# Reading a minibinder interface on a family 25 glycosyltransferase

The target is a glycosyl transferase family 25 protein from Pseudomonadota, and the sequence shown may be only one domain of it. Enzymes of this kind attach sugars to other molecules. The binder is an 86-residue minibinder.

Target sequence: MGFSIYYTAKRDTPLTPIESQRIDAIAQSFDVIADIERYAHTGKGLNWESFTRYEASRLTGAGVFSGATALPDNKPFAMHKGARHWIGCLNRIHREVLADAKWSVQIEDDALLWDDKHGWHDNASSGLAALWLGCLLSSRFRLFTRSA

Starting design: MKNYKIRILKRKVKYGRLTFEKGSRAVLDENGEPVGFITPDDEIYVNIEGKSNKELISITKFMRSKVQDPESKELAQDYIEMLEAN

Predicted complex (target, then binder):
């Protein structure tokens, strides 16, 4: 029952084997398997899940690349860190492999926007912004005001 | 260049709605006003009232440099990066 990032890229031509291998190589360079194992073993760190890329049999229409990956949510800033991490991965895939595709990237119901300079970024939607601000609370790091 | 002073609390101190235990470090600005507190366990509290992002970055960098706990350091750095992105 957490937040996930969803991504789909569409184009008229299928992926070549080289393109598919490059997508997997980029995703591997962002892999969090060691972090998953650390959390499972010790309870320390973020509750990461692995990057998900749907198999071709699950793709529909002109889709050539699609998936959904859960964001970590067990600590303050966890979802923000997770989103930055997977956005970085998706930025590289967009730029390096599928720049010619039509993309959809969203965190739950909030669509991200593409900017050539900055990559995927959130529209200043109030729901997602409130979520980022809510990640500031922690037992080890707190913001406060004297008057409230 | 901003200068902050640290004063170790010799007794429990109430500041606003929060209470800080003996041994906590009050981080003070040049006027002696608390900009934050560091508990004996390296927990960080930042007073955001009336402060710009640049001031909050300055305060948080100072406080990060004074704690040893890796999680406290990481959270402080995450906050700094969030402020710098805005």
């Amino acid at each position: 029952m957490g937040f996930s990032i969803y991504y789909t890229a569409k184009r008229d031509t299928p992926l070549t084997p080289i393109e598919s291998q490059r997508i997997d190589a980029i995703a591997q360079s962002f892999d969090v398997i060691a972090d998953i194992e650390r959390y499972a073993h010790t309870g320390k760190g973020l509750n990461w899940e692995s990057f998900t890329r749907y198999e071709a049999s699950r793709l529909t229409g002109a889709g050539v690349f699609s998936g959904a990956t859960a964001l970590p949510d067990n600590k303050p800033f966890a979802m923000h860190k997770g989103a930055r991490h997977w956005i970085g991965c998706l930025n590289r895939i967009h730029r390096e492999v599928l720049a010619d595709a039509k993309w959809s990237v969203q965190i739950e119901d909030d669509a991200l926007l593409w900017d050539d300079k900055h990559g995927w970024h959130d529209n200043a939607s109030s729901g997602l912004a409130a979520l980022w601000l809510g990640c500031l609370l922690s037992s080890r790091f707190r913001l406060f005001t004297r008057s409230a | 260049m901003k200068n902050y002073k640290i004063r170790i609390l010799k007794r429990k101190v109430k500041y606003g709605r929060l209470t800080f235990e003996k041994g906590s470090r009050a981080v003070l600005d040049e006027n002696g006003e608390p900009v934050g507190f560091i508990t004996p366990d390296d927990e960080i509290y930042v007073n955001i009232e009336g402060k710009s992002n640049k001031e909050l970055i300055s305060i948080t960098k100072f406080m990060r440099s004074k704690v040893q706990d890796p999680e406290s350091k990481e959270l402080a750095q995450d906050y700094i990066e969030m402020l710098e992105a805005n």

The site centers on a target strand running from Phe141 to Phe144, which offers greasy side chains and open backbone. Around it lie a helix carrying His80, Lys81 and Arg84, two histidines at 118 and 121, and loops holding Arg140 and Arg146. It is therefore both oily and rich in positive charge. In the starting model, the binder's sixth strand pairs with the Phe141 to Phe144 strand, and its second helix rests on Phe77, Arg140 and Phe141.

Every structure and outcome below was computed from modelled interfaces; nothing was measured at the bench. Each round tried one edit on the running best, which at first was the starting design.

Round 1. Asn53→Asp seemed, in the model, to leave affinity intact, and the running best stayed as it was. Residue 53 sits in the binder's first helix, where Asn had no steady target contact. Asp formed salt bridges with the target's Lys81 and Arg84. The charges match, but the gain may have been offset by the cost of stripping water from them.

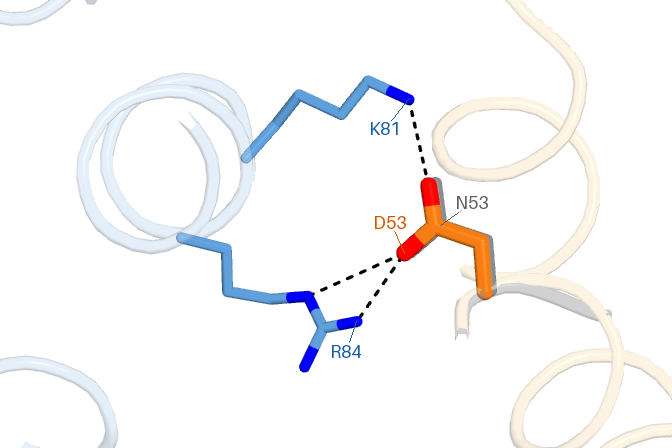
Asn53→Asp near the target's Lys81 and Arg84, with the old side chain in gray, the new one in orange and the target in blue. Each close-up shows one of several predicted models, with close polar atoms joined by dashes; the discussion ignores those that don't recur across predictions.

Round 2. Here Glu71→Leu kept predicted binding steady, so the edit was not carried forward. Residue 71 is in the binder's second helix, and Glu lay against the target's Arg140. Leu lay against the same arginine. Giving up a negative charge beside a positive one might have been expected to hurt, but Leu's greasy contact with the arginine may have made up for it.

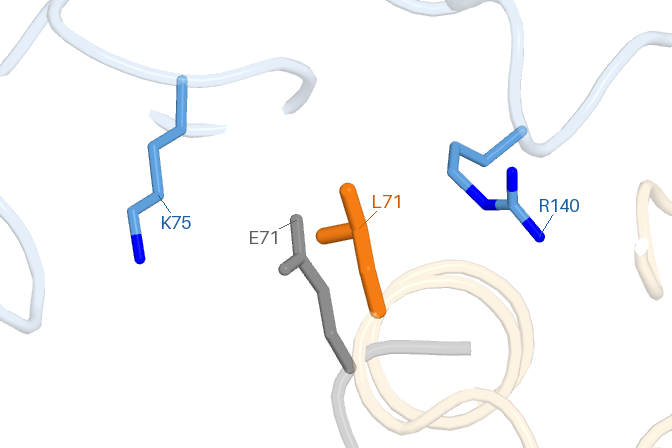
Glu71→Leu, with the target's Lys75 and Arg140.

Round 3. Glu49→Phe was expected to improve binding, and it became the running best. Residue 49 is in the loop after the binder's sixth strand. Glu had touched the target's Thr145 and hydrogen-bonded to Ser147 and to the backbone of Arg146 and Ser147. Phe gave up those bonds and instead lay against the target's His118, His121, Thr145, Arg146 and Ser147. A likely reason is that a flat aromatic ring suits a surface built from histidines and an arginine.

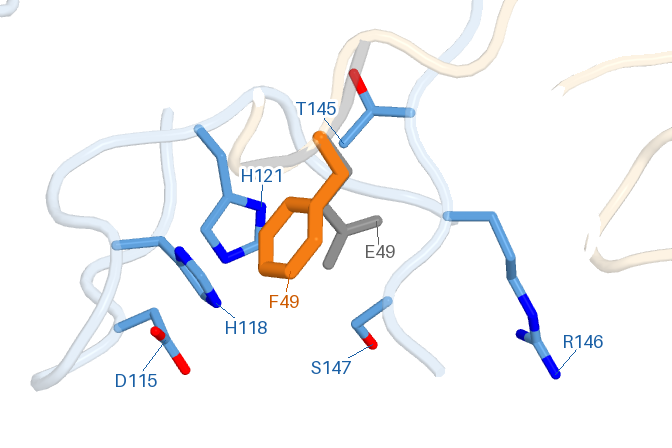
Glu49→Phe, with the target's Asp115, His118, His121, Thr145, Arg146 and Ser147.

Round 4. Bottom line on Asp78→Trp: poorer predicted binding, and the running best, with Phe49, was kept. Residue 78 is in the second helix, where Asp touched the target's Phe77. Trp moved its contact to the target's Pro76. The edit also removed a negative charge from a neighborhood that includes the target's Lys81, which may be part of the cost.

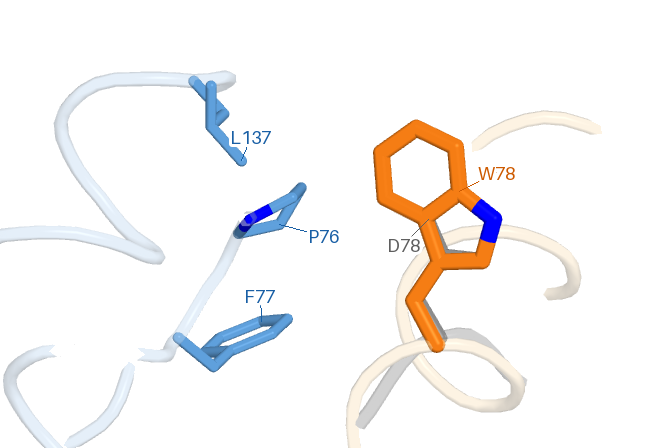
Asp78→Trp, with the target's Pro76, Phe77 and Leu137.

Round 5. Leu83→Ile seemed to enhance predicted affinity, and it was carried forward alongside Phe49. Residue 83, in the second helix, only grazed the target: Leu came near Lys81, and Ile near His80 and Lys81. Elsewhere, the binder's Leu56 picked up a contact with the target's Arg84, while its Asp78 lost one with Phe77. These small changes do not explain the gain.

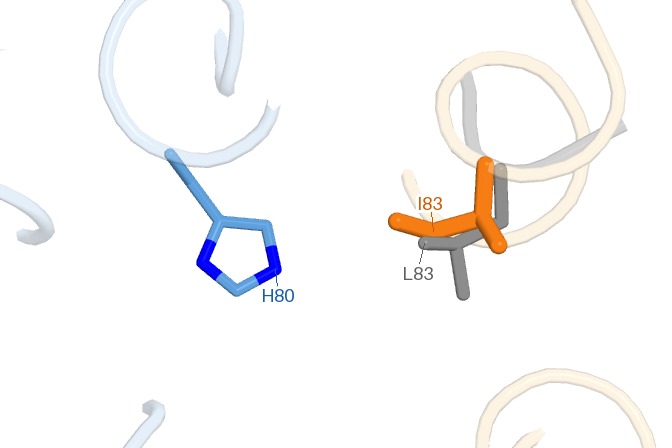
Leu83→Ile, with the target's His80.

Round 6. Here Arg17→Asn lowered predicted binding by a wide margin, and the edit was dropped. Residue 17 lies in a binder loop, where Arg made only light contact with the target's Ala124, Ser125 and Ser126. With Asn, the model no longer settled on a dependable placement, so there were no new contacts to read. Asn is shorter and uncharged, but such light contacts leave the size of the loss largely unexplained.

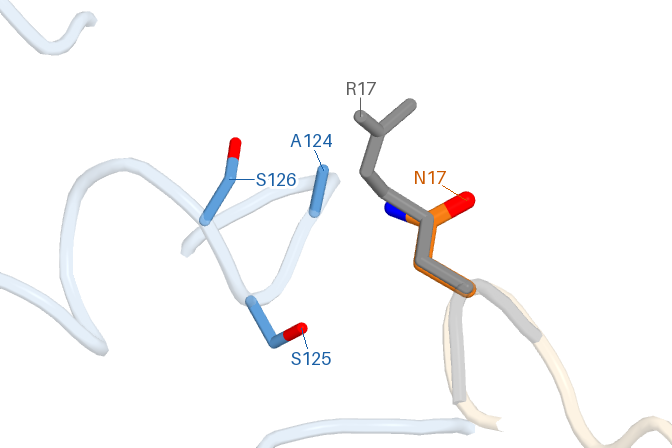
Arg17→Asn, with the target's Ala124, Ser125 and Ser126.

Round 7. Phe49→Tyr was expected to weaken binding severely, so Phe49 stayed. This is the loop position from round 3, where Phe lay against the target's His118, His121, Thr145, Arg146 and Ser147. Tyr differs only by a hydroxyl, yet the predicted arrangement became unreliable. Perhaps that extra polar group fitted poorly into a contact made by a greasy ring.

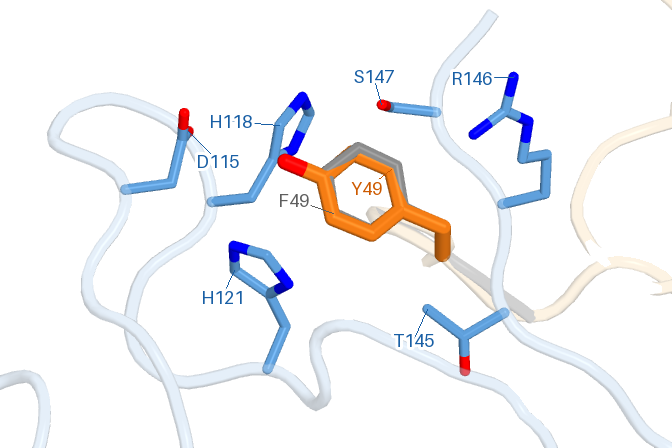
Phe49→Tyr, with the target's Asp115, His118, His121, Thr145, Arg146 and Ser147.

Round 8. Bottom line on Asn86→Tyr: predicted binding unaffected, and the running best did not change. Residue 86 is the binder's last, in a loose tail, where Asn skimmed the target's Asp35, Arg38 and Lys81. Tyr settled more firmly against the target's Leu46 and Lys81. Contacts gained at a flexible chain end may be worth little, and the binder's Leu56 lost its contact with Arg84 in the same model.

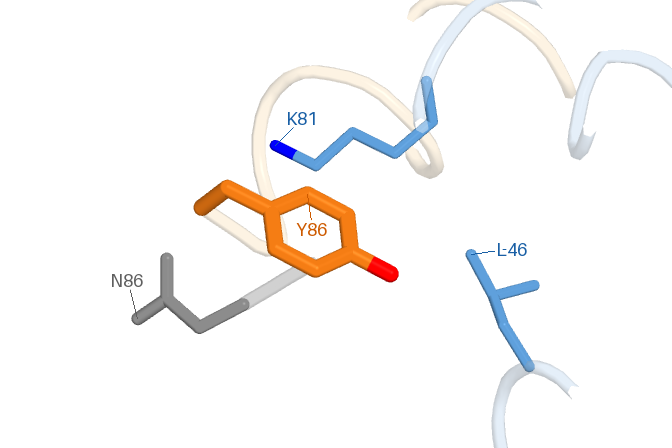
Asn86→Tyr, with the target's Leu46 and Lys81.

Round 9. Ala76→Val seemed to diminish predicted affinity sharply, and Ala was retained. Residue 76 is in the second helix, lying directly against the target's Phe141. Val is only modestly larger, but no trustworthy pose came out of the model. The simplest inference is that the helix sits close to the target here and leaves little spare room.

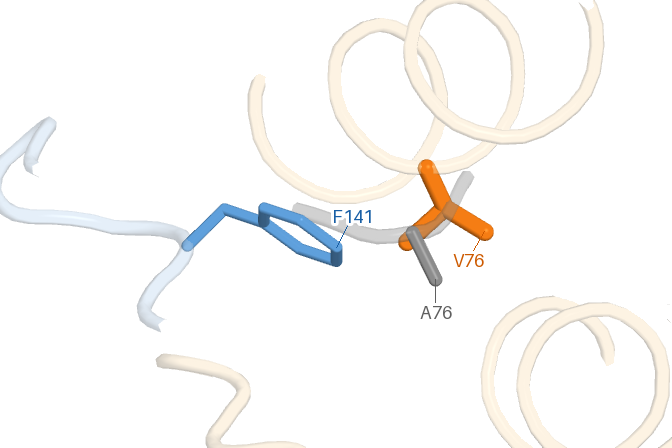
Ala76→Val, with the target's Phe141.

Round 10. Here Asp41→Gln kept predicted binding steady, and the edit was not adopted. Residue 41 is in the loop leading into the sixth strand, and its backbone hydrogen-bonded to the target's Arg140. Gln kept that same bond. Since the backbone does the work, it is reasonable that changing the side chain mattered little.

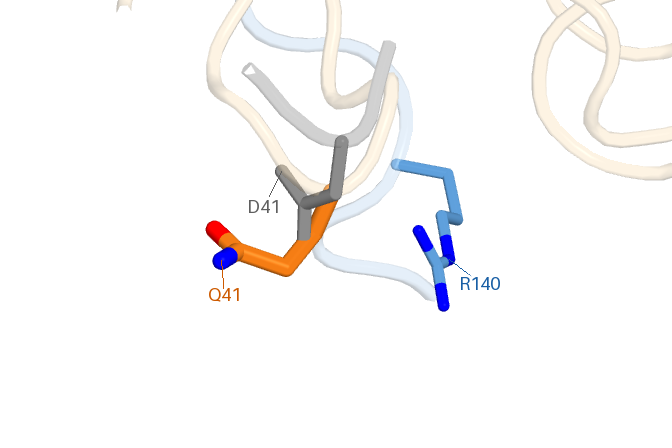
Asp41→Gln, with the target's Arg140.

Round 11. Ser72→Tyr was expected to weaken binding greatly, and Ser stayed in the running best. Residue 72 is in the second helix, where Ser hydrogen-bonded to the target's Arg140. With Tyr, the model lost confidence in how the partners meet. Tyr also carries a hydroxyl, so its much greater bulk is the likelier problem.

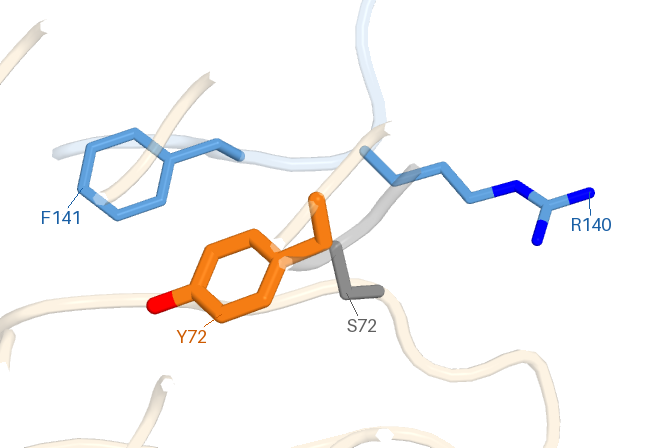
Ser72→Tyr, with the target's Arg140 and Phe141.

Round 12. Bottom line on Tyr79→Met: much poorer predicted binding, and Tyr was kept. Residue 79, in the second helix, touched the target's Phe77, His80, Phe141 and Leu143 and hydrogen-bonded to His80. The Met variant gave no dependable pose. Met is greasy but has neither an aromatic ring nor a hydroxyl, and this edit alone cannot say which loss mattered.

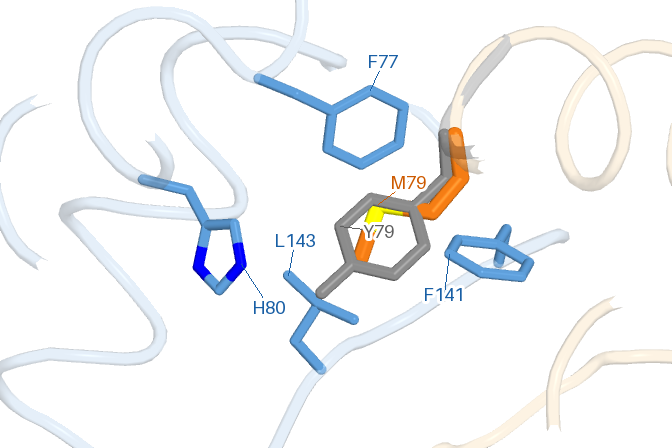
Tyr79→Met, with the target's Phe77, His80, Phe141 and Leu143.

Round 13. Glu43→Lys seemed to diminish predicted affinity by a large amount, and it was rejected. Residue 43 is in the sixth strand, where Glu lay against the target's Arg140 and hydrogen-bonded to Ser139. Lys left the model without a settled pose. Placing a positive charge next to an arginine invites repulsion, which is the likely cause.

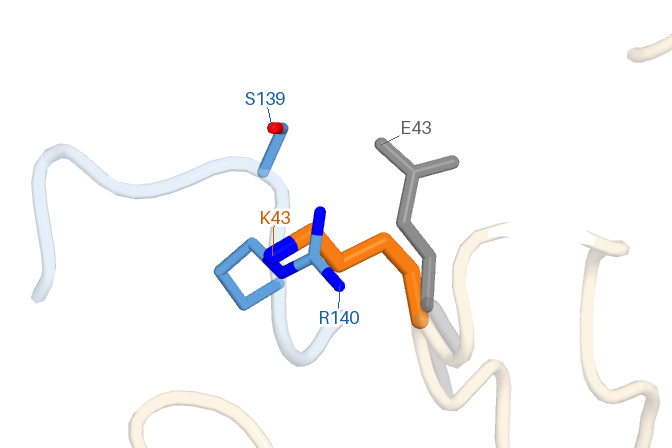
Glu43→Lys, with the target's Ser139 and Arg140.

Round 14. Here Ala76→Leu lowered predicted binding heavily, and Ala again held its place. The position is the one from round 9, against the target's Phe141. Leu, larger than Val, likewise produced no placement worth trusting. Two greasy side chains had now failed here, which fits a limit on size and not a shortage of oiliness.

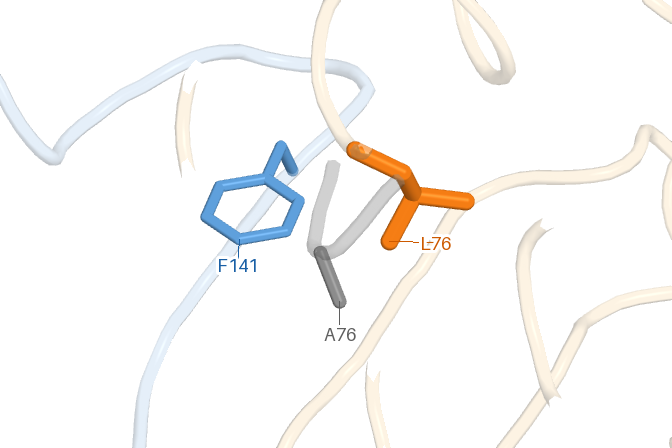
Ala76→Leu, with the target's Phe141.

Round 15. Met82→Trp was expected to weaken binding by a large margin, so Met remained. Residue 82 is near the end of the second helix. Met touched the target's Leu46, Phe77, Ala78 and Lys81, and its backbone hydrogen-bonded to Lys81. With Trp, the modelled complex became uncertain. Met is slim and flexible, and the wide, rigid Trp was probably too large for the same space.

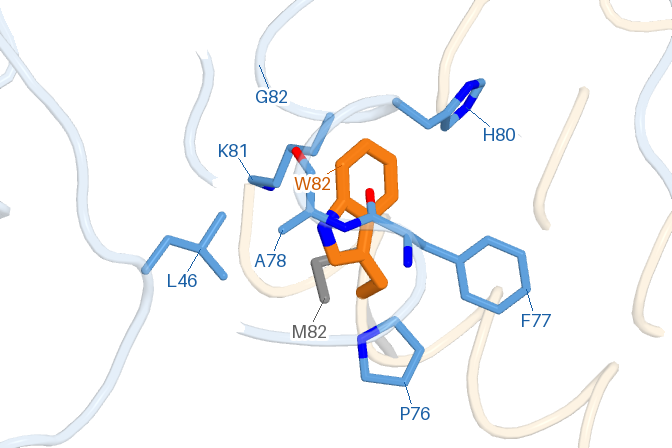
Met82→Trp, with the target's Leu46, Pro76, Phe77, Ala78, His80, Lys81 and Gly82.

Round 16. Bottom line on Tyr79→Phe: far poorer predicted binding, and Tyr stayed. This edit keeps the ring and removes only the hydroxyl, so it sharpens the question left by round 12. The reliable pose vanished again. Losing the hydrogen bond to the target's His80 is the plausible reason, and the ring alone does not appear to be enough.

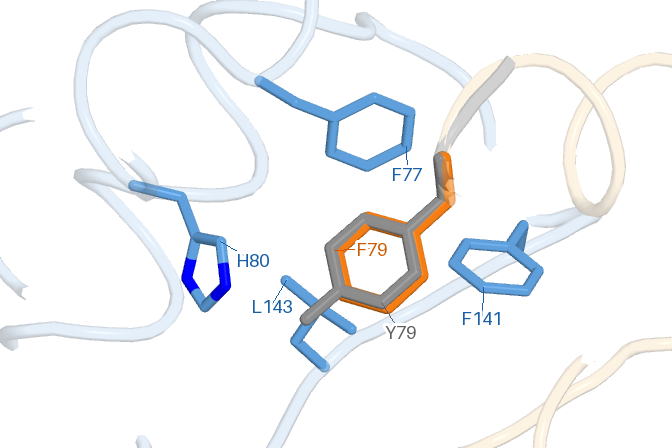
Tyr79→Phe, with the target's Phe77, His80, Phe141 and Leu143.

Round 17. Tyr15→Leu seemed to enhance predicted affinity, and it joined Phe49 and Ile83 in the running best. Residue 15 is in the binder's second strand, where Tyr touched the target's Phe144 and Arg146. Leu kept only the contact with Arg146, and the binder's Leu56 lost its contact with Arg84. Fewer contacts came with a better prediction, so the contacts do not explain this result.

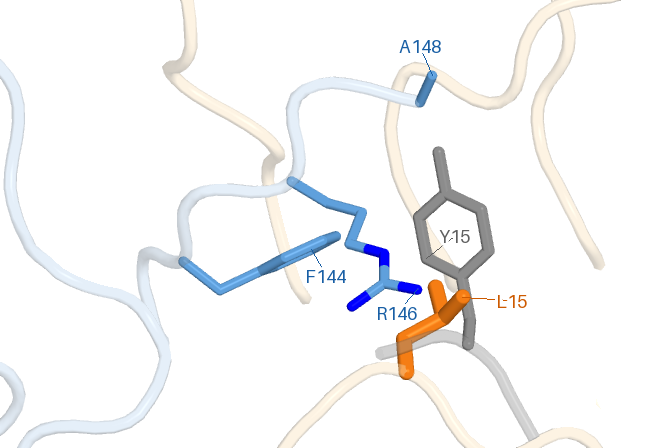
Tyr15→Leu, with the target's Phe144, Arg146 and Ala148.

Round 18. Here Gly16→Met lowered predicted binding drastically, and Gly was kept. Residue 16 is in the loop next to Leu15, and Gly only brushed the target's Arg146. Met gained a contact with the target's Ser125, yet the prediction fell. Adding a long side chain where there had been none may have disturbed the loop, though the contacts do not show it.

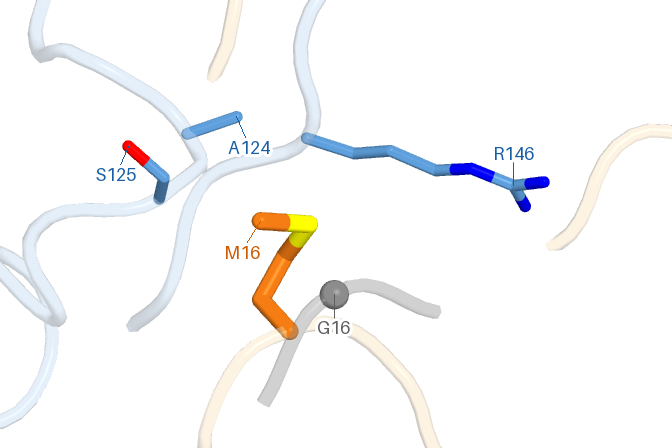
Gly16→Met, with the target's Ala124, Ser125 and Arg146.

Round 19. Ala76→Gln was expected to weaken binding profoundly, and the running best stood. Gln is polar, unlike the Val and Leu tried earlier at this position against the target's Phe141, but it too left no credible pose. What the three share is being larger than Ala, so size remains the explanation that fits them all.

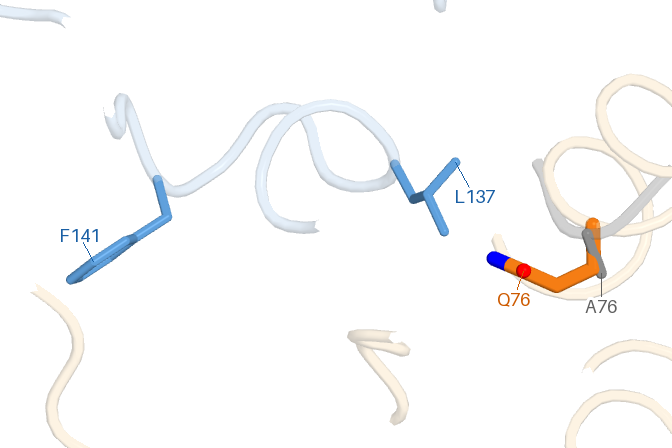
Ala76→Gln, with the target's Leu137 and Phe141.

The overall best was thus the design from round 17, carrying Tyr15→Leu, Glu49→Phe and Leu83→Ile. It was predicted to bind far better than the starting design, with a confidently modelled interface.

Final design: MKNYKIRILKRKVKLGRLTFEKGSRAVLDENGEPVGFITPDDEIYVNIFGKSNKELISITKFMRSKVQDPESKELAQDYIEMIEAN

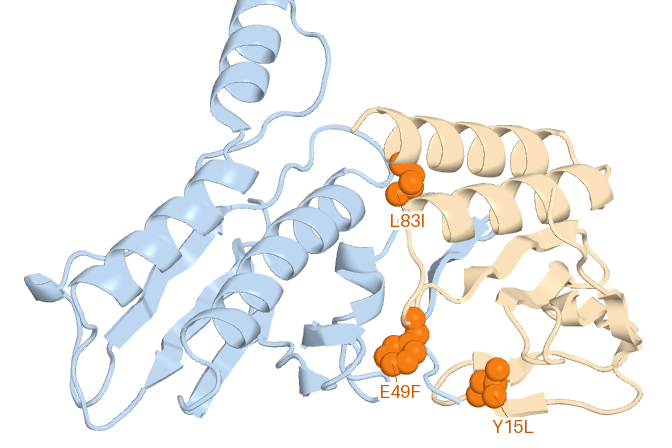
The whole final complex, with the target in pale blue, the binder in pale orange and the side chains that differ from the start as orange spheres.

What does this target want from a binder? The predictions favor a strand that pairs with the target's backbone from Arg140 to Phe144, as binder residues 44, 46 and 48 do. Beside it, they favor a helix that lies close to Phe141. On that helix, position 76 needs to stay as small as Ala, since every larger replacement tried was predicted to fail. Position 72 favors a small Ser over Tyr, and position 82 a slim Met over Trp. Position 79 calls for Tyr itself: both its ring and its hydroxyl reach the target, and removing the hydroxyl alone was costly.

At position 49, an aromatic ring without a hydroxyl is favored against the histidines and Arg146. Near Arg140, position 43 should keep its negative charge and avoid a positive one, although position 71 tolerated a neutral Leu. Asp is also preferred to Trp at position 78. In the loop facing Ser125, the predictions favor keeping Arg17 and Gly16, for reasons the contacts leave unclear. Leu15 and Ile83 helped as well, but without a visible cause, so they are better treated as observations than as rules.

Finally, a new contact is not automatically a gain. Salt bridges from position 53 and a firmer touch from position 86 left the prediction where it was.